Student: The target is the molybdopterin synthase sulfur carrier subunit from Betaproteobacteria.

Target sequence: MKIRILFFASLREQLGTGAEEIELPADVATVSALRAHLKARGGAYAKAFADKSLVRIAVNQEMVSPADAVKQGDEVAFFPPVTGG

Starting nanobody, numbered sequentially like the target: QVQLVESGGGLVQAGGSLRLSCAASGSTSPPILMGWYRQAPGKQREVVATSWIGHDPRYADSVKGRFTISRDNDKNTVDLQMNNLKPEDTADYYCRANYLSGETGMYSYWGQGTQVTVSS

Co-folded model of the target and the binder:
């Protein structure tokens, strides 16, 4: 499954990239599984996606829940907590 | 209350061009996303082009190379230049603006739509 991911604000800075196209195993099919997959990369990803981190996620321009599906061709955006402004 | 105002739709012959324009007002913060969506009769609304702040624009495959989205963050406007139009581009075109909301959400606002008809 191929998707495009976007990182915003401090996540973009922390990870050193704003966007990537990623090939996922077929069993990585939910928002929560995708987050865990990225966390497993280690380094900056393990810090950014630590279990306590308040990362917001949108799929195809809509906010989602951890159990929601991720499908072929989806755009998945990751946002850090907004500090008001 | 955020308000989106679209303009620029109309009737055009295949191969022609149109430029759609959209202005967002009513918020002190710029939207995180502005974009254009379309809905043809009997079809679901689909994304045409999106402009996330800080990212290169993204386009639906069916319009790539023919359409160009451009965004002015100072004026909170987004335009869609549509070149080499085809009959299958016939649809209602909707402007969308998304704003981040506190810790938990993202609010979407939609324009009323502007009709584009491409005759063969």
């Amino acid at each position: 499954m191929k998707i495009r991911i976007l990182f915003f604000a401090s996540l973009r800075e922390q990870l050193g990239t704003g966007a990537e196209e990623i090939e996922l195993p077929a069993d990585v099919a939910t928002v929560s599984a995708l987050r865990a997959h990225l966390k497993a990369r280690g380094g900056a990803y393990a810090k950014a996606f630590a279990d306590k981190s308040l990362v917001r996620i949108a799929v195809n321009q809509e906010m989602v829940s951890p159990a929601d599906a991720v499908k072929q061709g989806d755009e998945v955006a990751f946002f850090p907590p907004v500090t008001g402004g | 209350q955020v308000q989106l105002v679209e303009s620029g739709g109309g009737l055009v012959q295949a191969g022609g061009s149109l430029r759609l324009s959209c202005a967002a007002s009513g918020s002190t913060s710029p939207p995180i996303l502005m974009g254009w969506y379309r809905q043809a009769p009997g079809k679901q609304r689909e994304v045409v082009a999106t402009s996330w702040i800080g990212h290169d624009p993204r386009y639906a495959d069916s319009v790539k190379g023919r359409f160009t989205i451009s965004r002015d963050n100072d004026k909170n406007t987004v335009d869609l230049q549509m070149n080499n139009l085809k009959p299958e581009d016939t649809a209602d075109y909707y402007c969308r603006a998304n704003y981040l909301s506190g810790e938990t959400g993202m609010y979407s606002y939609w324009g009323q739509g502007t009709q584009v008809t491409v005759s063969s």

Tutor: All structures and binding effects here are computed predictions rather than measurements.

Student: The binder's Gly54, in CDR2, hydrogen-bonds through its backbone to target Arg12. What affinity change is expected for G54A?

Tutor: None to speak of, so the starting design remains the baseline, the best design so far. Ala54 keeps that bond, which needs no particular side chain.

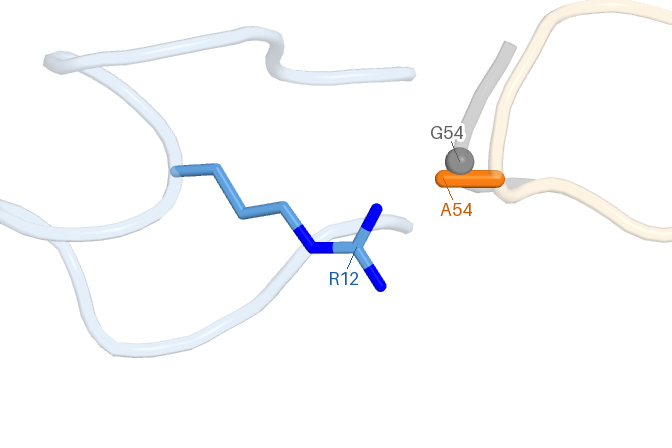
G54A beside target Arg12, with the old side chain gray, the new one orange and target residues blue. These views use one predicted model apiece and draw its polar contacts as dashes; the text counts only contacts that most of the models share.

Student: Binder His55 touches target Leu6, Phe8 and Gly18 and bonds to the Phe7 backbone. Binder Arg58 lies against target Arg4 and forms a salt bridge with Glu75. How would H55A with R58Y fare?

Tutor: Likely far worse than the baseline. No reliable binding arrangement emerges. Losing both sets of contacts may be responsible, but the changes cannot be separated.

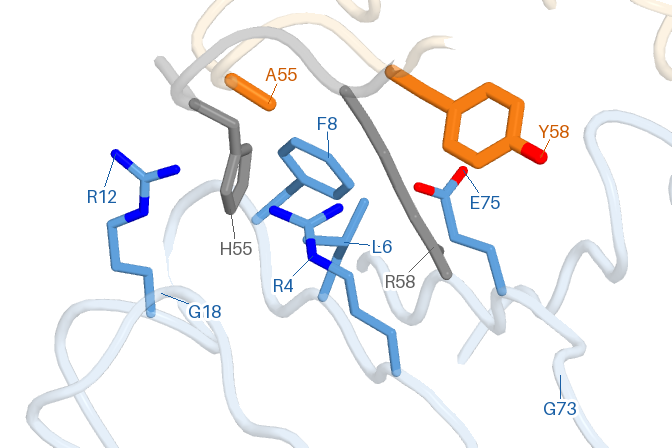
H55A and R58Y near target Arg4, Leu6, Phe8 and Glu75.

Student: In CDR3, Arg96 bonds to the backbone of target Gln61 and pairs with Glu62, while binder Leu100 rests on target Phe79. Is predicted binding increased, decreased or unchanged by R96A with L100I?

Tutor: Greatly decreased, and the binder cannot be placed with confidence. Alanine cannot replace arginine's polar interactions, a plausible cause, although Leu100 changes too.

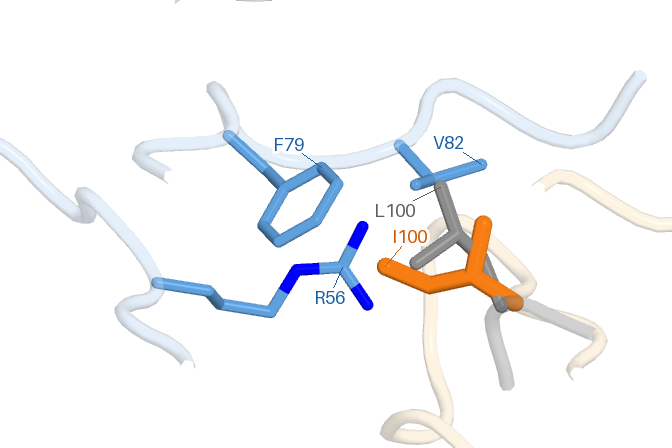
L100I overlaid on the earlier design's pose, near target Arg56, Phe79 and Val82.

Student: Would P30H, H55A and Y99L together strengthen the modelled grip? Of those binder residues, only His55 consistently touches the target.

Tutor: No, they weaken it, leaving the pose uncertain. Both variants containing H55A do poorly, suggesting that alanine is too small to cover target Leu6 and Phe8, though neither isolates it.

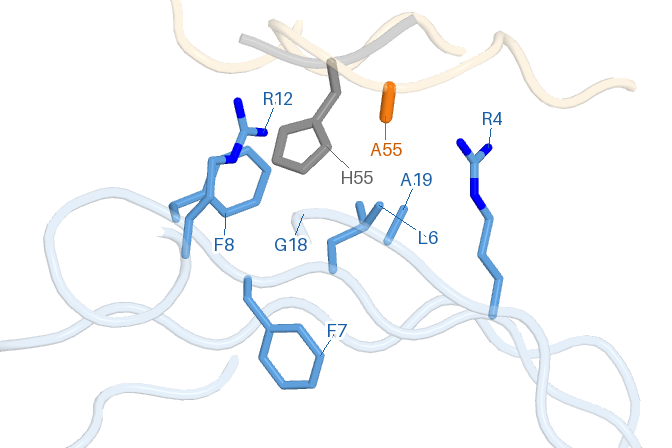
H55A facing target Leu6, Phe7, Phe8 and Gly18.

Student: Binder Thr50 grazes target Gln61 and Glu75, binder Arg58 pairs with that glutamate, and binder Glu103 brushes target Arg56. Does a variant with T50Y, R58K and E103Y lose affinity?

Tutor: No, predicted affinity is preserved, and the baseline stays. Tyr50 hydrogen-bonds to target Gln61 and Glu75, but Lys58 and Tyr103 make no lasting contact, and binder Tyr37 loses its bond to Gln61. Gains and losses may cancel.

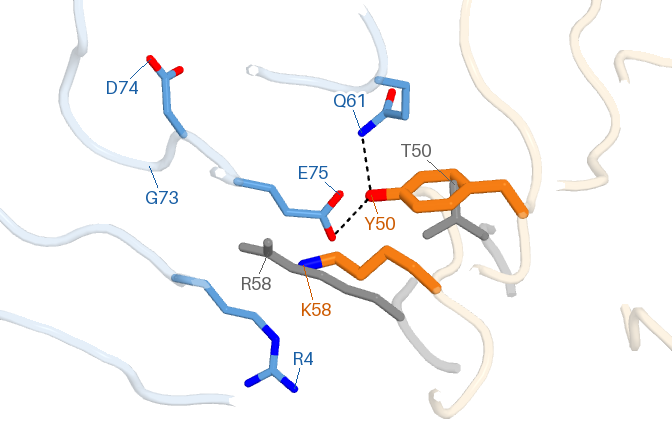
R58K and T50Y near target Arg4, Gln61 and Glu75.

Student: Binder Leu33 sits against target Gln61, and the backbones of binder Gly54 and Gly102 bond to target Arg12 and Arg56, respectively. Does a variant with L33M, G54A and G102A bind more tightly?

Tutor: Yes, it is predicted to, and it becomes the baseline. Those interactions all persist, so the contacts offer no clear explanation. G54A alone is neutral, which hints at better packing by Met33 or a loop stiffened by Ala102.

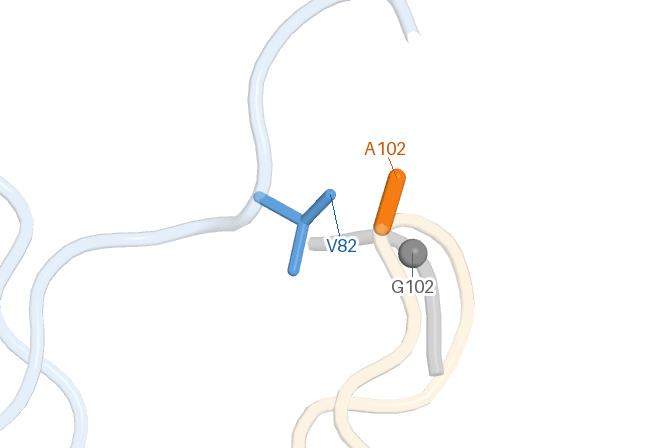
G102A beside target Val82.

Student: Binder Tyr107 has no consistent contact with the target. What should Y107D do to affinity?

Tutor: An increase is predicted, so Asp107 joins the baseline. It makes no lasting contact either, and binder Met106 stops touching target Glu62. The contacts do not explain the gain.

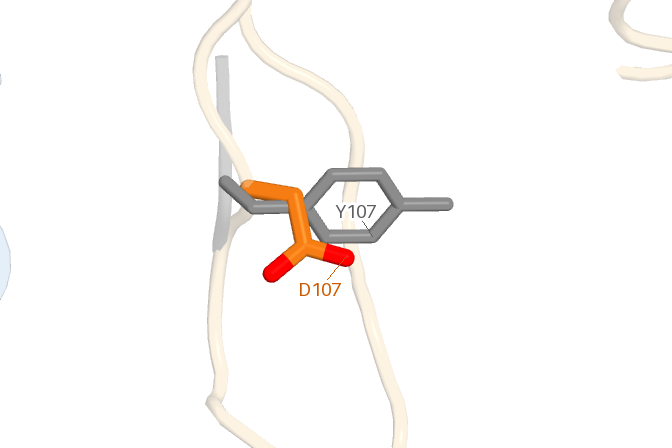
Y107D, with no target residue close enough to draw.

Student: Binder Thr50 now rests on target Gln61, and binder Ser101 skims target Arg56 and Val82. How would the binder fare with T50S and S101F?

Tutor: Likely much worse than the baseline, with no dependable pose. Serine lacks threonine's methyl group and phenylalanine may crowd the loop; either could matter.

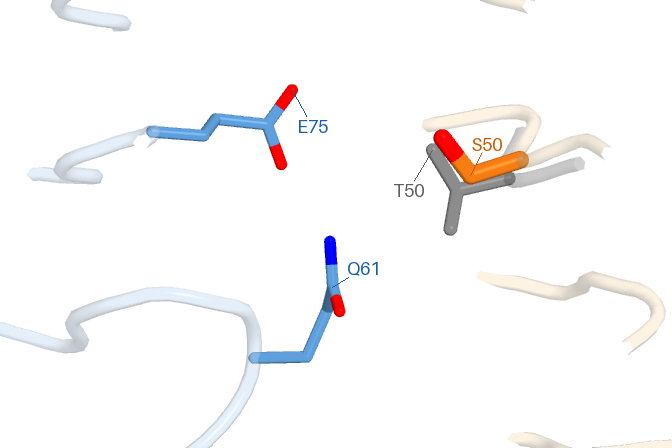
T50S near target Gln61 and Glu75.

Student: In this baseline, Arg58 lies against target Arg4, positive beside positive. How would you classify the effect of R58K alone?

Tutor: As decreased predicted binding. Lys58 only brushes target Gly73 and Glu75. Arginine's flat end may pack usefully despite the like charge, and the accompanying changes may have masked this loss earlier.

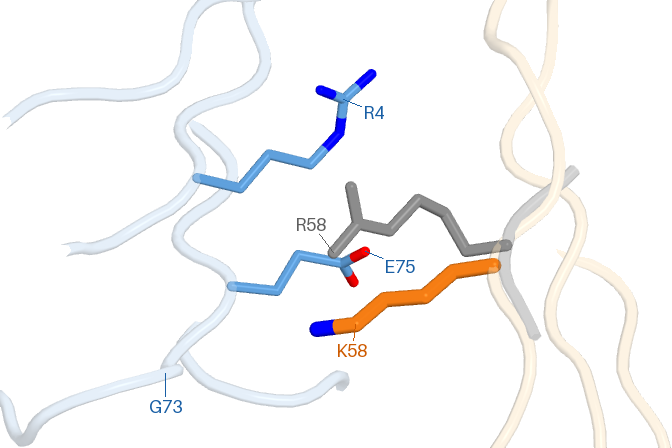
R58K near target Arg4, Gly73 and Glu75.

Student: Binder Gly105 lightly touches target Arg56, Met63 and Phe79. Would G105D strengthen the grip?

Tutor: No, the modelled grip weakens sharply. Asp105 contacts target Met63 and forms a salt bridge with Arg56, but binder Ala102 loses its backbone bond to that arginine. The new pairing apparently displaces a more useful arrangement.

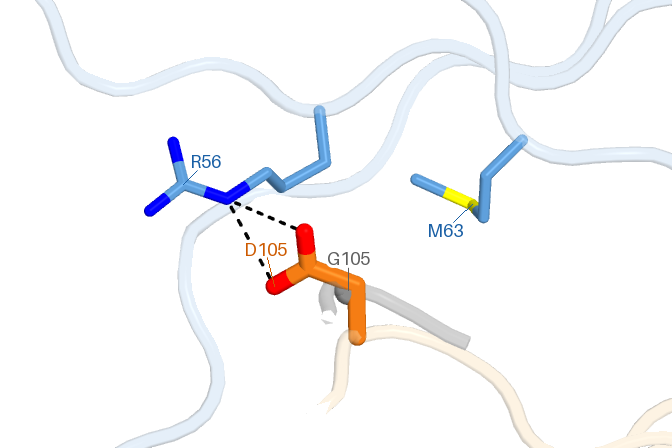
G105D beside target Arg56 and Met63.

Student: Binder Leu100 now touches target Phe79 and Val82, with binder Ala102 and Gly105 by target Arg56. Do L100V, A102F and G105A together cost affinity?

Tutor: Yes, predicted affinity falls. Val100 no longer reaches target Phe79. Phe102 meets target Thr83 and Gly84 but loses the bond to Arg56, while Ala105 presses on target Arg56 and Met63. The added packing seems not to repay the losses.

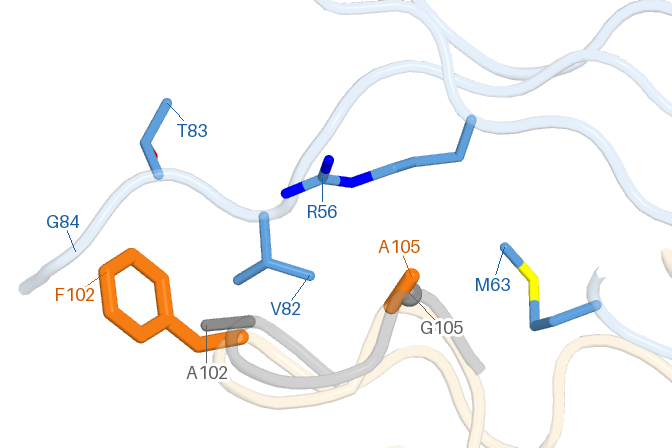
A102F and G105A among target Arg56, Met63, Thr83 and Gly84.

Student: Binder Ile32 and His55 both touch target Phe8, and binder Glu103 grazes target Arg56. Is binding tighter with I32Y, H55W and E103Y?

Tutor: No, it is computed to be far weaker, without a trustworthy pose. Larger rings may overcrowd the area around Phe8, though no single change can be blamed.

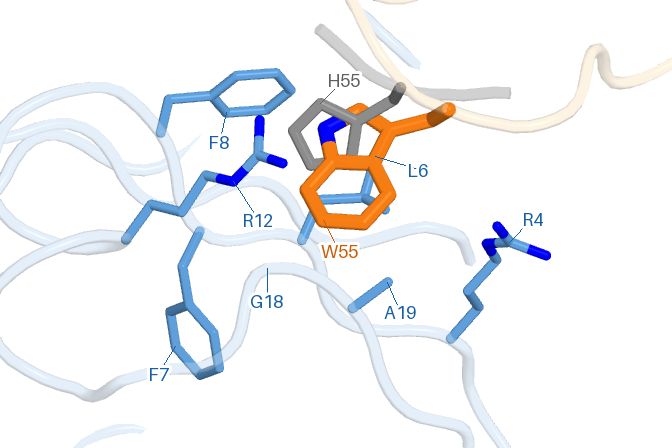
H55W near target Leu6, Phe8, Arg12 and Gly18.

Student: Binder Met106 nestles against target Gln61, Met63 and Phe79. What affinity change is expected from M106R?

Tutor: A large decrease, and the binder's placement becomes uncertain. A charged side chain probably suits this largely nonpolar patch poorly, since burying it means stripping away water.

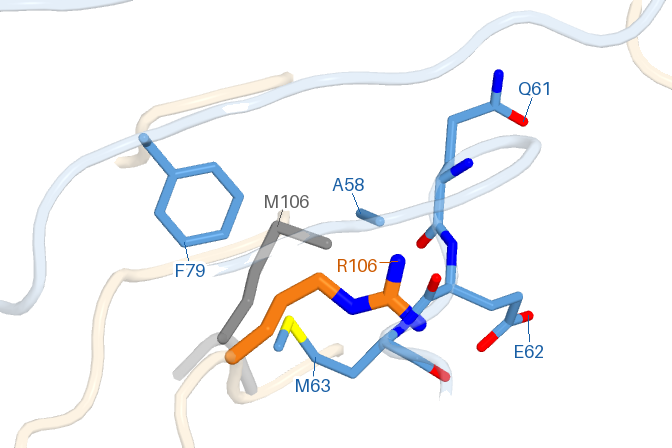
M106R overlaid on the earlier design's pose, near target Gln61, Glu62, Met63 and Phe79.

Student: Binder His55 now covers target Leu6 and Phe8 and bonds to the backbones of Phe7 and Gly18. How would H55L fare?

Tutor: Likely on par with the baseline, which stays. Leu55 gives up the hydrogen bonds but contacts target Leu6, Phe8 and Gly18, suggesting that nonpolar packing can substitute.

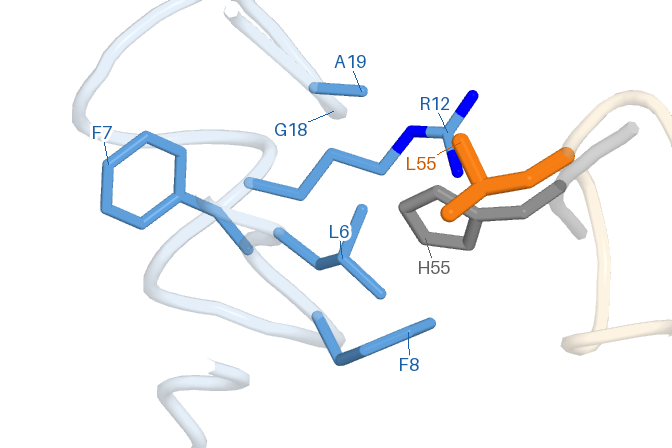
H55L facing target Leu6, Phe7, Phe8 and Gly18.

Student: Back at binder Gly105, just within reach of target Arg56, Met63 and Phe79, does G105Y increase binding, decrease it or leave it unchanged?

Tutor: Predicted binding decreases greatly. Tyr105 lies against those residues and bonds to the backbones of target Phe79 and Pro80, yet binder Ala102 again loses its bond to Arg56. A side chain here seems to disturb how the loop sits.

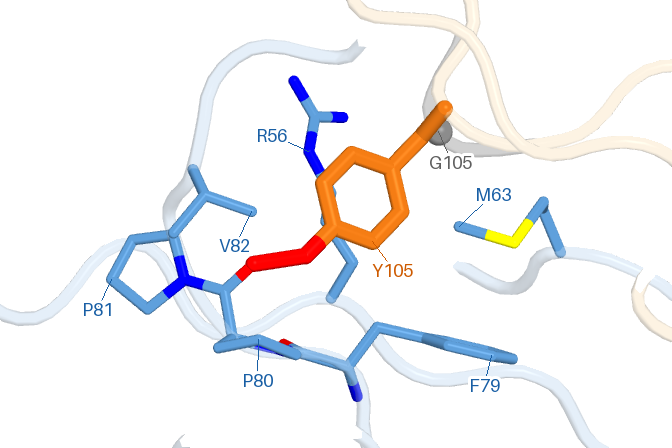
G105Y among target Arg56, Met63, Phe79 and Pro80.

Student: Ile32, in CDR1, leans on target Phe8. Would I32N give a stronger grip?

Tutor: No, a much weaker one is predicted. Asn32 keeps no stable contact, probably because its polar amide is a poor partner for a hydrophobic ring.

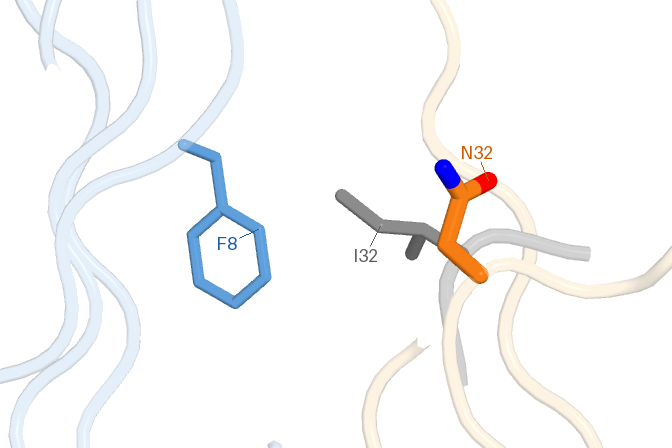
I32N beside target Phe8.

Student: Binder Ala54 bonds to target Arg12, binder His55 covers target Leu6 and Phe8, and binder Glu103 skims target Arg56. Is affinity lost with A54D, H55I and E103D?

Tutor: No, it is expected to hold, and the baseline stands. Asp54 keeps the backbone bond, Ile55 packs much as leucine does, and Asp103 remains peripheral. The main interactions appear to survive.

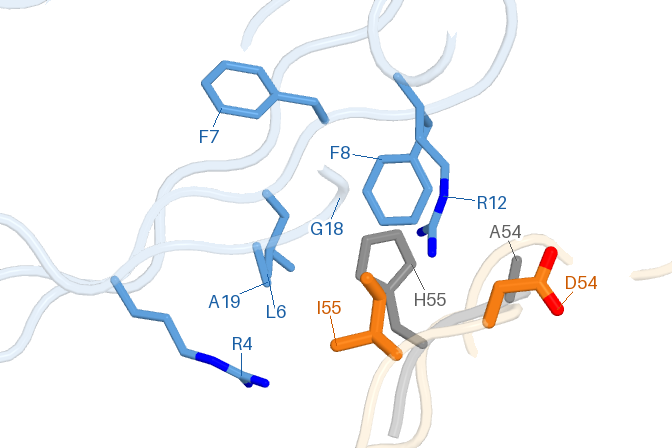
H55I and A54D near target Leu6, Phe8, Arg12 and Gly18.

Student: Binder Tyr99 has no regular target partner, while Leu100 touches target Phe79 and Val82. Does Y99L with L100I bind more tightly than the baseline?

Tutor: Yes, tighter binding is predicted, and both changes are kept. Ile100 retains those contacts and adds target Thr83, while Leu99 has no lasting contact. Binder Ile32, Ile53 and Met106 gain packing against target Phe79, Phe8 and Glu62, respectively. A closer fit may explain it, though neither change is isolated. Both appeared in poorer variants earlier, which casts suspicion on their companions there.

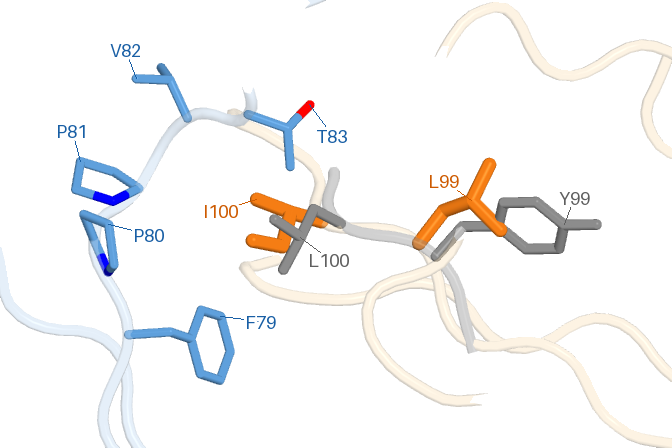
L100I and Y99L near target Phe79, Val82 and Thr83.

Student: Binder Ser29 grazes target Thr83, and binder Ser101 and Gly105 both brush target Arg56. What affinity change is expected with S29R, S101G and G105Y?

Tutor: A large decrease. The new residues make little or no contact, and binder Ile100 loses target Thr83. Although binder Thr104 now meets target Arg56, Ala102's bond to it disappears, echoing G105Y alone and suggesting the same problem.

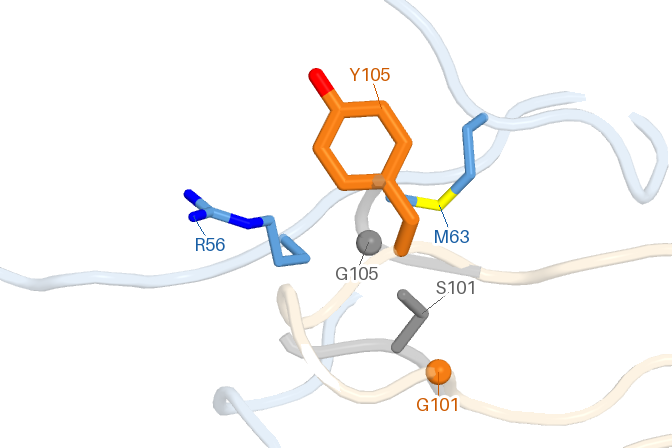
G105Y and S101G near target Arg56 and Met63.

Student: Which design is best overall?

Tutor: The one carrying L33M, G54A, Y99L, L100I, G102A and Y107D. It is predicted to bind far better than the start, with a confidently modelled interface.

Final sequence: QVQLVESGGGLVQAGGSLRLSCAASGSTSPPIMMGWYRQAPGKQREVVATSWIAHDPRYADSVKGRFTISRDNDKNTVDLQMNNLKPEDTADYYCRANLISAETGMDSYWGQGTQVTVSS

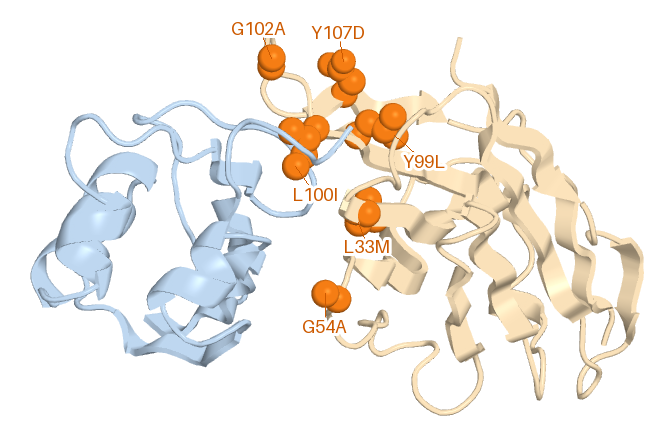
The final complex, with the target pale blue, the binder pale orange and side chains that differ from the start as orange spheres.

Student: What does this target want from a binder?

Tutor: The predictions favor medium-sized, mostly nonpolar side chains against its hydrophobic surface: Ile32 on target Phe8 and Phe79, Ile100 on target Phe79, Val82 and Thr83, and Met106 on target Met63 and Phe79. Binder position 55 covers target Leu6 and Phe8 about equally well with histidine, leucine or isoleucine. Binder Trp52, never varied, shares that patch and bonds to target Glu75.

Polar contacts complete the modelled interface. Binder Tyr37, Arg96 and Asn98 hydrogen-bond to target Gln61, with binder Met33 and Thr50 packed against it, and Arg96 pairs with target Glu62. The backbones at binder positions 54 and 102 hold target Arg12 and Arg56, and alanine suits both. Arginine is favored over lysine at 58, and aspartate over tyrosine at 107, outside the contact area.

The predictions argue against a small polar residue at 32, a positive charge at 106 and, less certainly, alanine at 55 or 96 and bulky rings around target Phe8. They consistently favor glycine at binder position 105: every variant replacing it loses the backbone bond to target Arg56 and fares worse, even when it gains other contacts.